# Nanobody variants against an Oscillibacter ArsR/SmtB regulator

The target is a metalloregulator ArsR/SmtB family transcription factor from Oscillibacter sp.

Target sequence: MIEQRQELNRVAGYFKVLSDCSRIRILTLLLNDEYCVNDLAACLGMSKSAVSHQLRILRSECLVKSHRVGKQVFYSISDTYVQETLTAGKKHILRYFGGGSNRNE

Starting nanobody, numbered sequentially: EVQLVESGGGLVQPGGSLRLSCAASGYTDGIKIMGWYRQAPGKGREFVAAIGSRGTTVYADSVKGRFTISRDNSKNTVYLQMNSLRAEDTAVYYCAAWDRFRDYEEYWGQGTQVTVSS

Predicted starting complex, target first:
Amino acid sequence: MIEQRQELNRVAGYFKVLSDCSRIRILTLLLNDEYCVNDLAACLGMSKSAVSHQLRILRSECLVKSHRVGKQVFYSISDTYVQETLTAGKKHILRYFGGGSNRNE
Amino acid sequence: EVQLVESGGGLVQPGGSLRLSCAASGYTDGIKIMGWYRQAPGKGREFVAAIGSRGTTVYADSVKGRFTISRDNSKNTVYLQMNSLRAEDTAVYYCAAWDRFRDYEEYWGQGTQVTVSS
């Protein structure tokens, strides 16, 4: 009971971190490649400090991981579960809000 | 498994140039960053340069402006163009790669000797 409630609180925290458009955009880029902060900032039209802030939040929930090479830090998604979660969310949205889809209500 | 094979080392005079190559083979899907380290006799391994699959480069301060790293993603090959070579560049040069699917497990080549001597 206590262990199950703690697990559910962690799951809620995970989805709370995913509930931000900037973080979703970052994660989408990281699905297929590794990026440094400068590359993410350029691709997303965000400042380097804003990207670094978002990466710190994503890292706190183990959604991304990092790898230092020389003076450069590269980021990637932590595992395939992040990819599966994003894919499931997109499929849901397309089903209910896509062009030919019915609404879920 | 990833294997790295270096080539292009040799003997060169100060001020000369060499071009190193490193080809990756095997399960390379997780290999996005490749680079070069070097080790002089009696010293530890020193970072030289690295490049990501998107072309982002990073260089050690000691080689900036003299060395250029590049890659051919279609061949999984990284190159190190070394210009204006100095005696202190004498070392064994190792290709390095990291597999992101295996928590950035490190892969190393056998090394290629670069000797800068008059």

All structures and outcomes here come from comparing computed models, not from measurement.

## 1. A50P/R100K

Q: In the starting binder, framework A50 touches target V69, while R100 in CDR3 meets target E34 and hydrogen-bonds to L31 and K65. Is A50P/R100K worth pursuing for binding?

A: No, predicted binding is far worse. No reliable pose emerges, and the effects of the two changes cannot be separated.

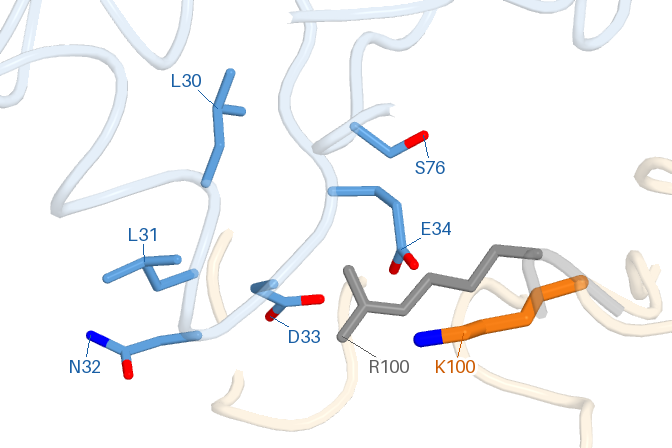
R100K near target L31 and E34, with the old side chain gray, the new one orange and target residues blue. Dashes in these pictures mark polar contacts in a single prediction; the text follows the consensus of the predictions, so the two can differ.

## 2. R54S/T56I

Q: In CDR2, R54 touches target D33 and Y35, while T56 hydrogen-bonds to target D39 and touches F74. Does R54S/T56I hurt or help binding?

A: It is predicted to hurt. The binder's placement is uncertain, but isoleucine lacks the hydroxyl that probably suits target D39.

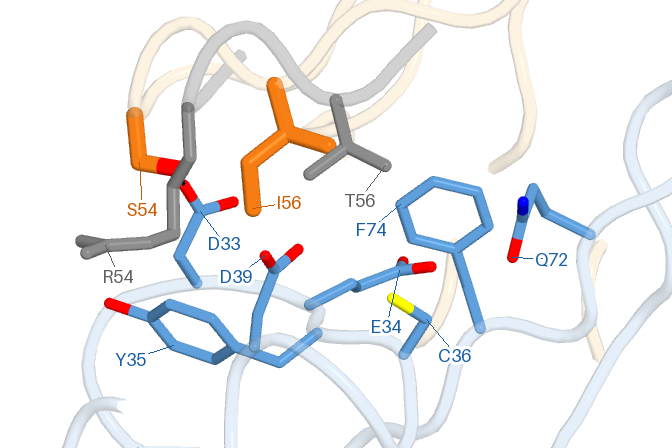
R54S/T56I near target D33, Y35, D39 and F74.

## 3. R54I/Y104Q

Q: Binder R54 hydrogen-bonds to target Y35. In CDR3, Y104 lies against target E34, K65 and H67 and hydrogen-bonds to S76. Is R54I/Y104Q expected to keep, gain or lose binding?

A: A gain is expected, making this the best design so far. I54 rests against target D33, Y35 and D39, while Q104 makes little contact and binder D103 loses its salt bridge to target K65. The new CDR2 packing may outweigh those losses.

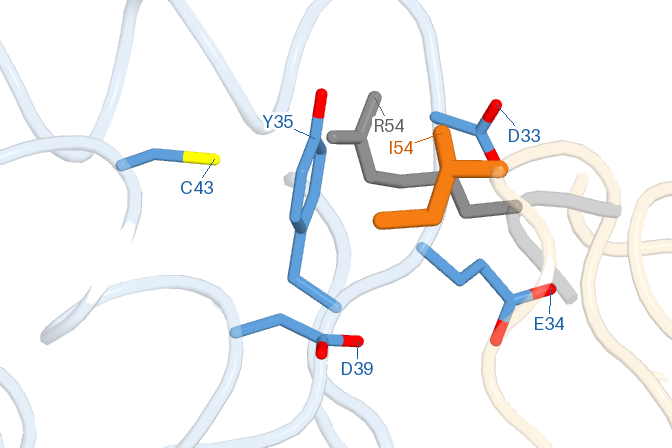
R54I near target D33, Y35 and D39.

## 4. T56V/V58Y

Q: Binder T56 hydrogen-bonds to target D39, and nearby V58 touches target Q72 and F74. Is T56V/V58Y a better binder than the best design so far?

A: No, it is modelled as far poorer. Y58 reaches target C36 and hydrogen-bonds to D39, but V56 only grazes D39, and binder I54 loses its packing with target D33 and D39. The missing threonine hydroxyl or the bulky ring may unsettle CDR2.

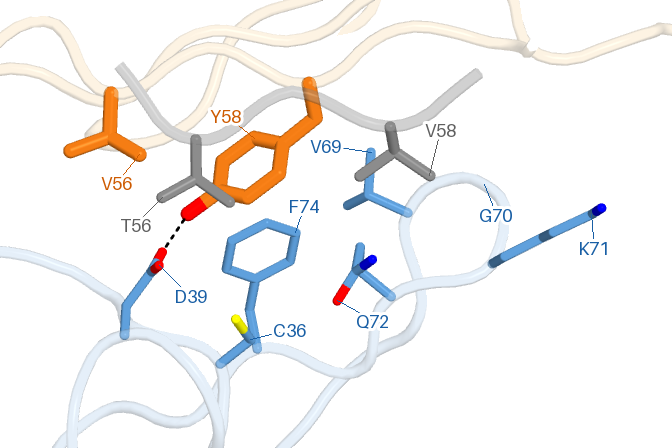
T56V/V58Y near target C36, D39, Q72 and F74.

## 5. I54L/R100K

Q: Binder I54 touches target D33, Y35 and D39, and R100 hydrogen-bonds to the target backbone at L30 and L31. Is I54L/R100K expected to increase affinity?

A: No, a decrease is expected. L54 misses target D39, and K100 keeps the bond to target L31 but loses L30. Lysine's single amine may not bridge both sites as arginine can.

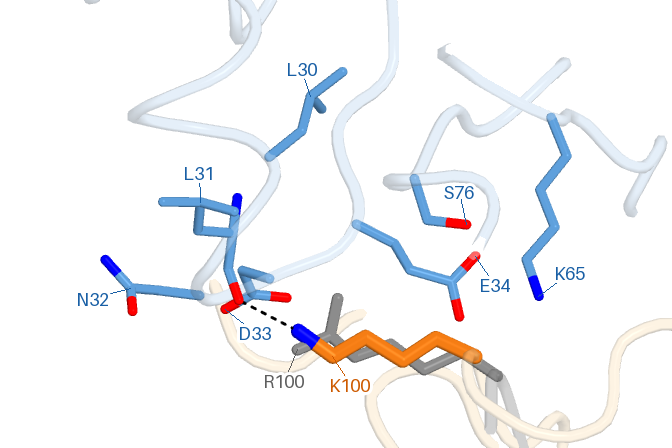
R100K near target L30, L31 and E34.

## 6. T56I/F101G

Q: Binder T56 contacts target D39 and F74, while F101 in CDR3 just brushes target Q83. Is T56I/F101G worth pursuing?

A: No, predicted binding is much weaker, with no dependable pose. Losing the hydroxyl at 56 could contribute, as could a CDR3 loosened by glycine.

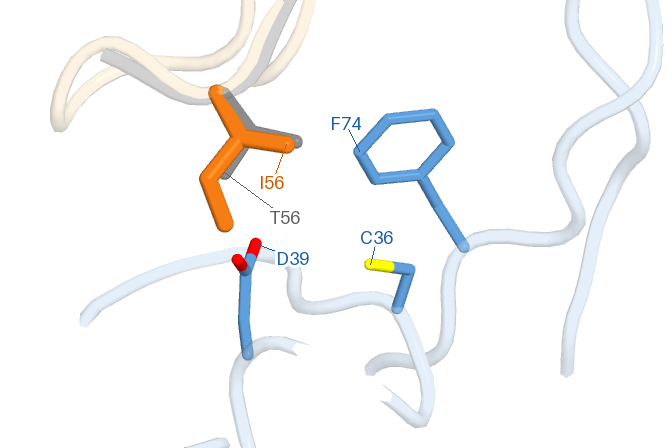
T56I, laid onto the earlier design's pose, near target C36, D39 and F74.

## 7. Q104Y/E106Q

Q: Binder Q104 skims target K65, S66 and H67, and E106, also in CDR3, has no lasting contact. Does Q104Y/E106Q hurt or help?

A: It helps predicted binding, and both changes carry forward. Y104 settles against those three residues, and binder R100 gains a hydrogen bond to target S76. Q106 still has no lasting contact, so the restored ring seems the likelier cause, though removing a negative charge may also matter.

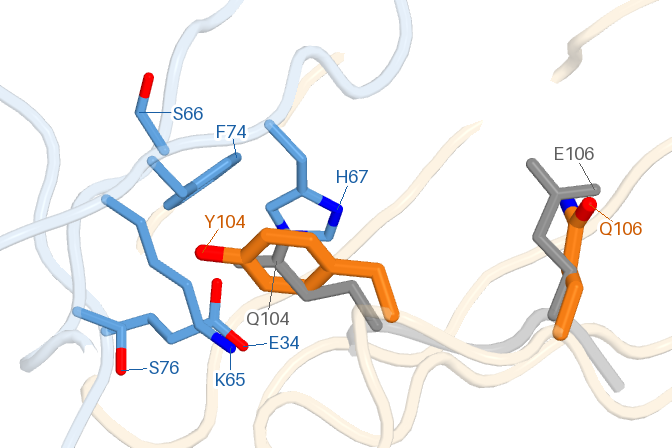
Q104Y/E106Q with target K65, S66, H67 and S76.

## 8. K32A/R100I

Q: In CDR1, K32 hydrogen-bonds to the backbone of target N32 and touches D33 and E34. Binder R100 hydrogen-bonds to target L30, L31, D33, K65 and S76. Should K32A/R100I keep, gain or lose binding?

A: A large loss is expected. The model cannot place this variant reliably, plausibly because neither new side chain can donate a hydrogen bond.

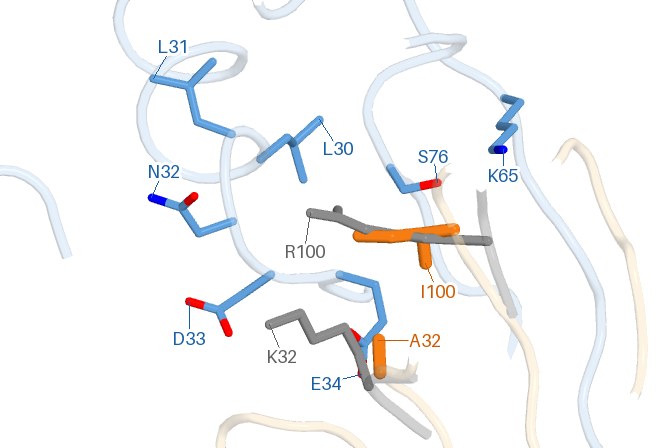
K32A/R100I near target L30, L31, N32 and D33.

## 9. K32Y/T56I

Q: Binder K32 lies against the target's acidic D33 and E34, and T56 hydrogen-bonds to target D39. Does K32Y/T56I bind better than the best design so far?

A: No, it is predicted to be far poorer, and its pose is unresolved. It gives up a positive charge and a threonine hydroxyl, both of which probably suit these acids.

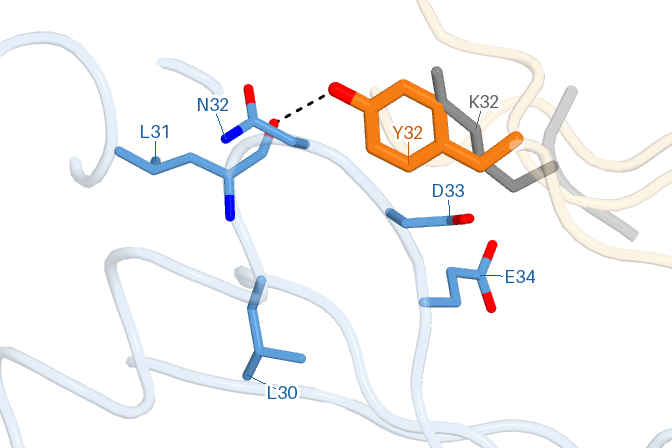
K32Y near target N32, D33 and E34.

## 10. R100D/Y104N

Q: Binder R100 hydrogen-bonds to the target backbone near E34, and Y104 covers target K65, S66 and H67. Is R100D/Y104N expected to increase affinity?

A: No, a steep decrease is expected, with no trustworthy pose. Aspartate cannot donate hydrogen bonds to backbone carbonyls and may repel target E34, while asparagine offers less packing surface than tyrosine.

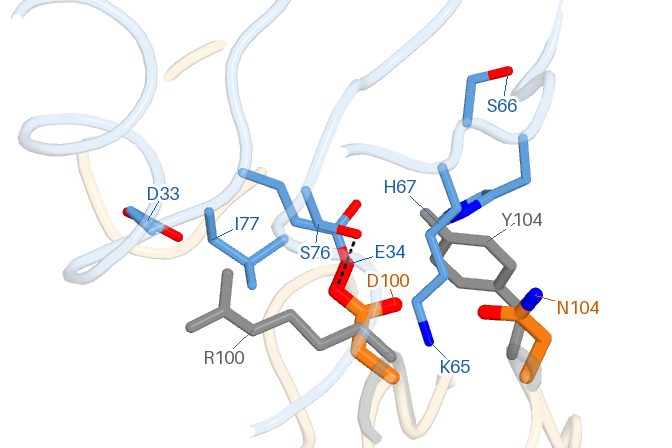
R100D/Y104N near target E34, K65, H67 and S76.

## 11. K32D/R100V

Q: Binder K32 and R100 both contact target D33 and E34. Is K32D/R100V worth pursuing for binding?

A: No, computed binding is far worse. The new contacts are uncertain, but trading two positive charges for an acid and a small hydrophobe probably suits this acidic loop poorly.

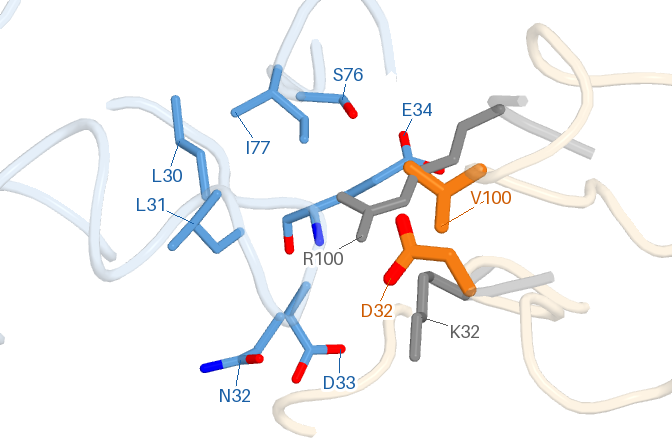
K32D/R100V, laid onto the earlier design's pose, near target N32, D33 and E34.

## 12. V58A/Y104F

Q: Binder V58 touches target Q72 and F74, and Y104 rests on target K65, S66 and H67. Does V58A/Y104F hurt or help?

A: It hurts in the prediction. A58 only grazes target V69 and Q72, while F104 keeps target K65 and H67 but trades S66 for S76. Reduced packing at 58 or the missing hydroxyl at 104 could be responsible.

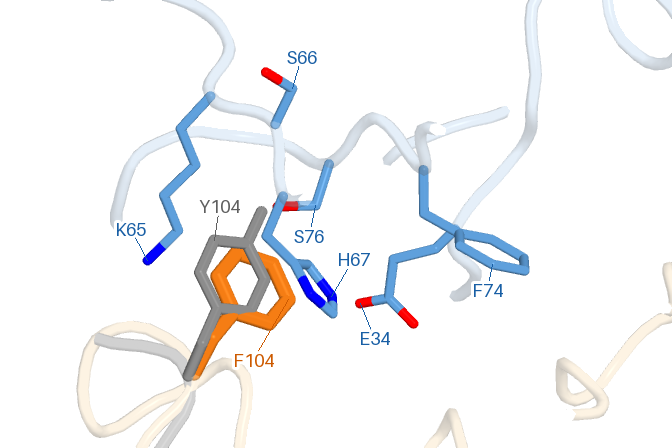
Y104F near target K65, H67 and S76.

## 13. I54F/Y104I

Q: Binder I54 meets target D33, Y35 and D39, while Y104 lies along the target's K65–H67 strand. Is I54F/Y104I expected to keep, gain or lose binding?

A: A loss is expected. F54 extends to target C43, but I104 makes no stable contact, and binder R100 loses its bond to target S76. A flat ring at 104 may fit the strand better than a branched chain.

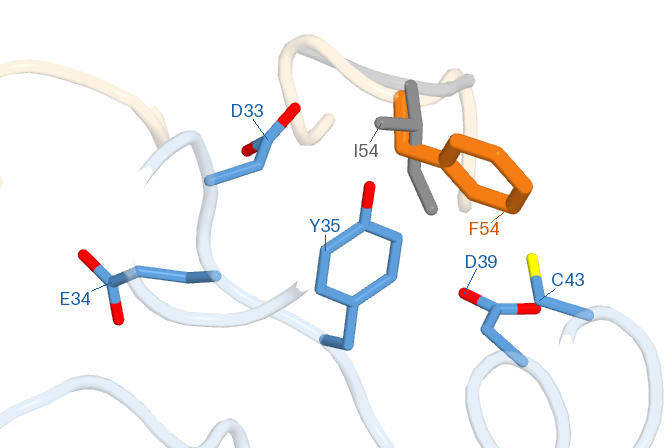
I54F near target Y35, D39 and C43.

## 14. S53N/T56R

Q: In CDR2, S53 hydrogen-bonds to target D33, and T56 contacts target D39 and F74. Is S53N/T56R a better binder than the best design so far?

A: No, it is modelled as much poorer, although N53 still meets target D33 and R56 forms a salt bridge with target D39. Position 56 loses target F74, and binder K32, I54 and R100 also lose contacts, suggesting that the larger side chains disturb the surrounding fit.

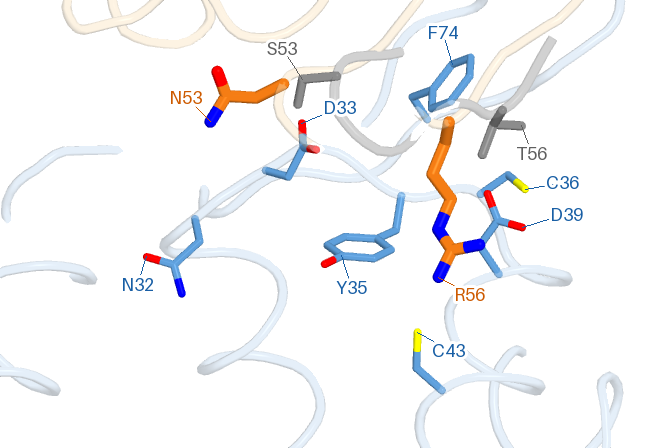
S53N/T56R near target D33, D39 and F74.

## 15. A50G/R100Y

Q: Binder A50 lightly brushes target V69, while R100 hydrogen-bonds to target L30, L31, D33, K65 and S76. Is A50G/R100Y expected to increase affinity?

A: No, a large decrease is expected, and no convincing pose appears. Losing arginine's hydrogen bonds is the likelier cause, though glycine could also loosen the framework.

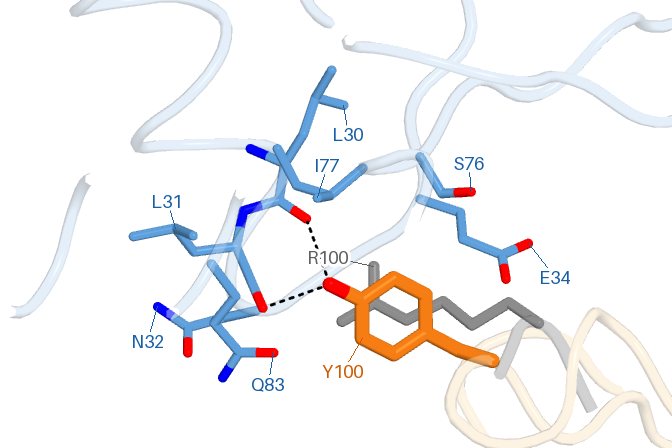
R100Y near target L30, L31 and S76.

## 16. T56A/D103E

Q: Binder T56 hydrogen-bonds to target D39 and touches F74, while D103 in CDR3 scarcely reaches target K65. Is T56A/D103E worth pursuing?

A: No, predicted binding is worse. A56 only skims target D39 and F74, and binder I54 also loses D39. E103 remains marginal, which points toward the lost threonine.

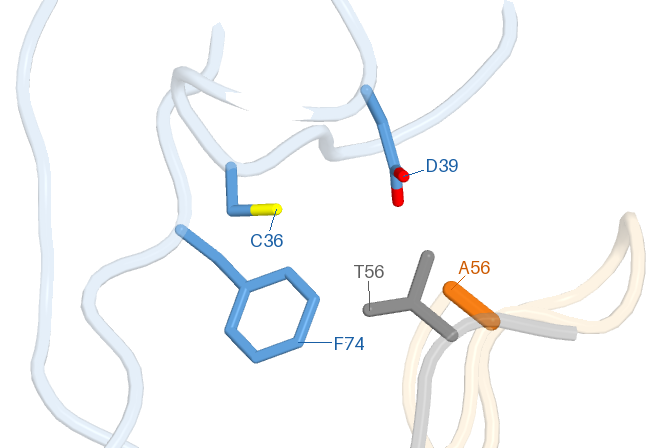
T56A near target C36, D39 and F74.

## 17. S53R/F101W

Q: Binder S53 hydrogen-bonds to target D33, and F101 now rests against target I77 and T80. Does S53R/F101W hurt or help?

A: It helps predicted binding and becomes the best design so far. R53 forms a salt bridge with target D33, and W101 spreads across target I77, D79, T80 and Q83. Charge pairing, the broader ring or both apparently outweigh the contacts binder R100 loses with target D33 and E34.

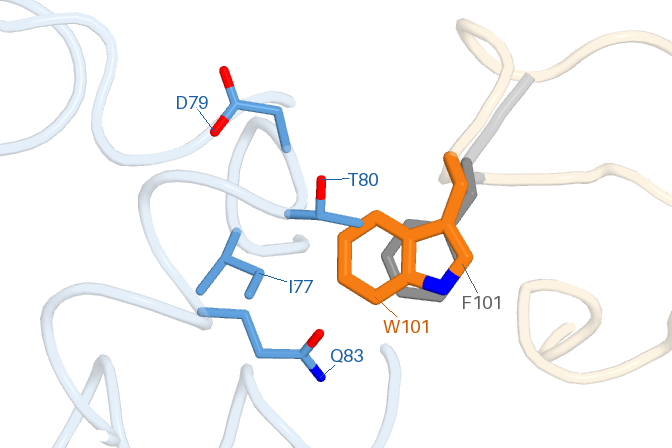
F101W near target I77, D79, T80 and Q83.

## 18. I54L/Y104H

Q: Binder I54 touches target D33, Y35 and D39, and Y104 covers target K65, S66 and H67. Should I54L/Y104H keep, gain or lose binding?

A: A large loss is predicted. L54 again misses target D39, and H104 hydrogen-bonds to target E34 but leaves S66. Binder R53 loses its salt bridge and R100 its bond to target S76, so the cost may spread beyond the changed positions.

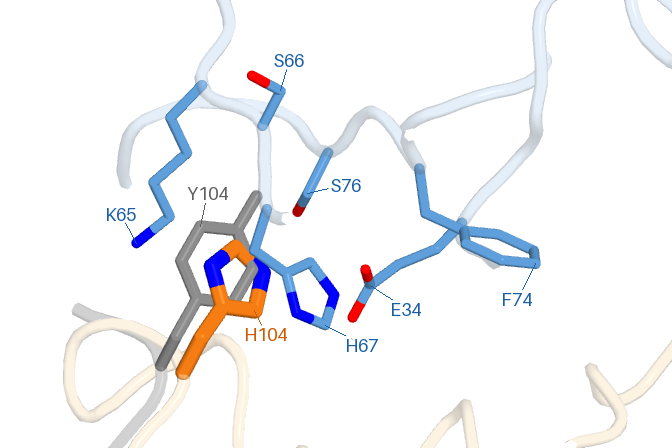
Y104H near target E34, K65 and H67.

## 19. I33P/R53E

Q: In CDR1, I33 sits against target E34, V69 and F74, while binder R53 pairs with target D33. Is I33P/R53E expected to increase affinity?

A: No, a sharp decrease is expected. P33 only grazes target E34, and E53 puts a negative charge beside target D33. The pose shifts and binder K32 loses its contacts, plausibly through both lost packing and repulsion.

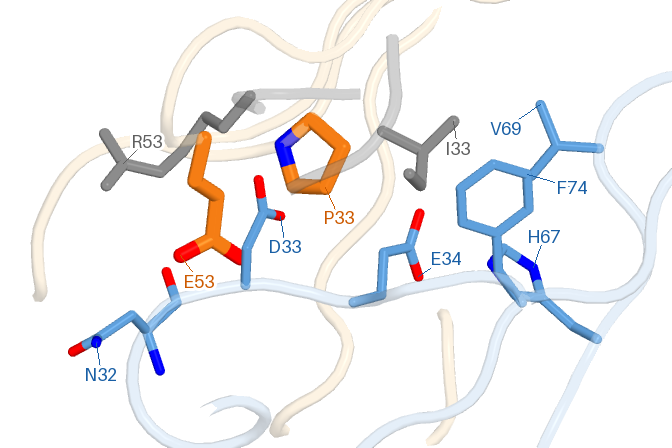
I33P/R53E near target D33, E34, V69 and F74.

## What this target wants

The best design overall is variant 17, predicted to bind far better than the start, with moderate confidence in its interface. It carries S53R/R54I/F101W/E106Q, with position 104 back at tyrosine.

Final sequence: EVQLVESGGGLVQPGGSLRLSCAASGYTDGIKIMGWYRQAPGKGREFVAAIGRIGTTVYADSVKGRFTISRDNSKNTVYLQMNSLRAEDTAVYYCAAWDRWRDYEQYWGQGTQVTVSS

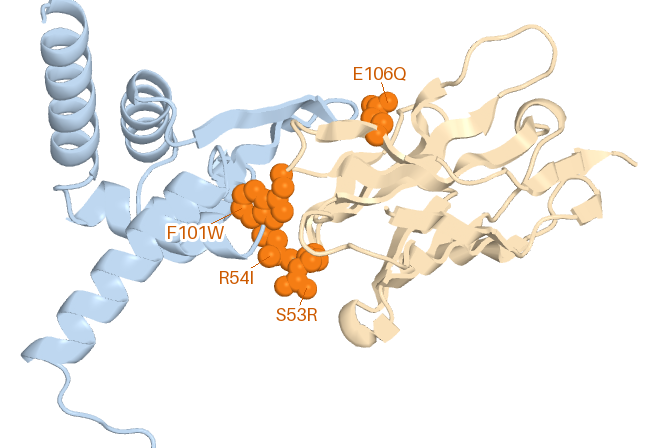
The final complex, with the target pale blue, the binder pale orange and side chains that differ from the start as orange spheres.

Because changes come in pairs, preferences at single positions are inferences. Around the target's L30–E34 stretch, the predictions favor positive hydrogen-bond donors on the binder: K32, R53 and especially R100. Beside target Y35, D39 and F74, they favor branched I54 and small, hydroxyl-bearing T56.

They also favor broad aromatics in CDR3, with W101 over target I77, D79, T80 and Q83, and Y104 along target K65–H67. Binder I33 and V58 add hydrophobic packing around target V69, Q72 and F74. Binder F47 and W98 touch target V69, and binder D61 pairs with target K71, but these three are untested.

The predictions argue against placing acids beside target D33 and E34, replacing binder R100 or T56, and putting proline or glycine at the interface. Even conservative changes such as I54L and R100K appear only in variants with weaker predicted binding.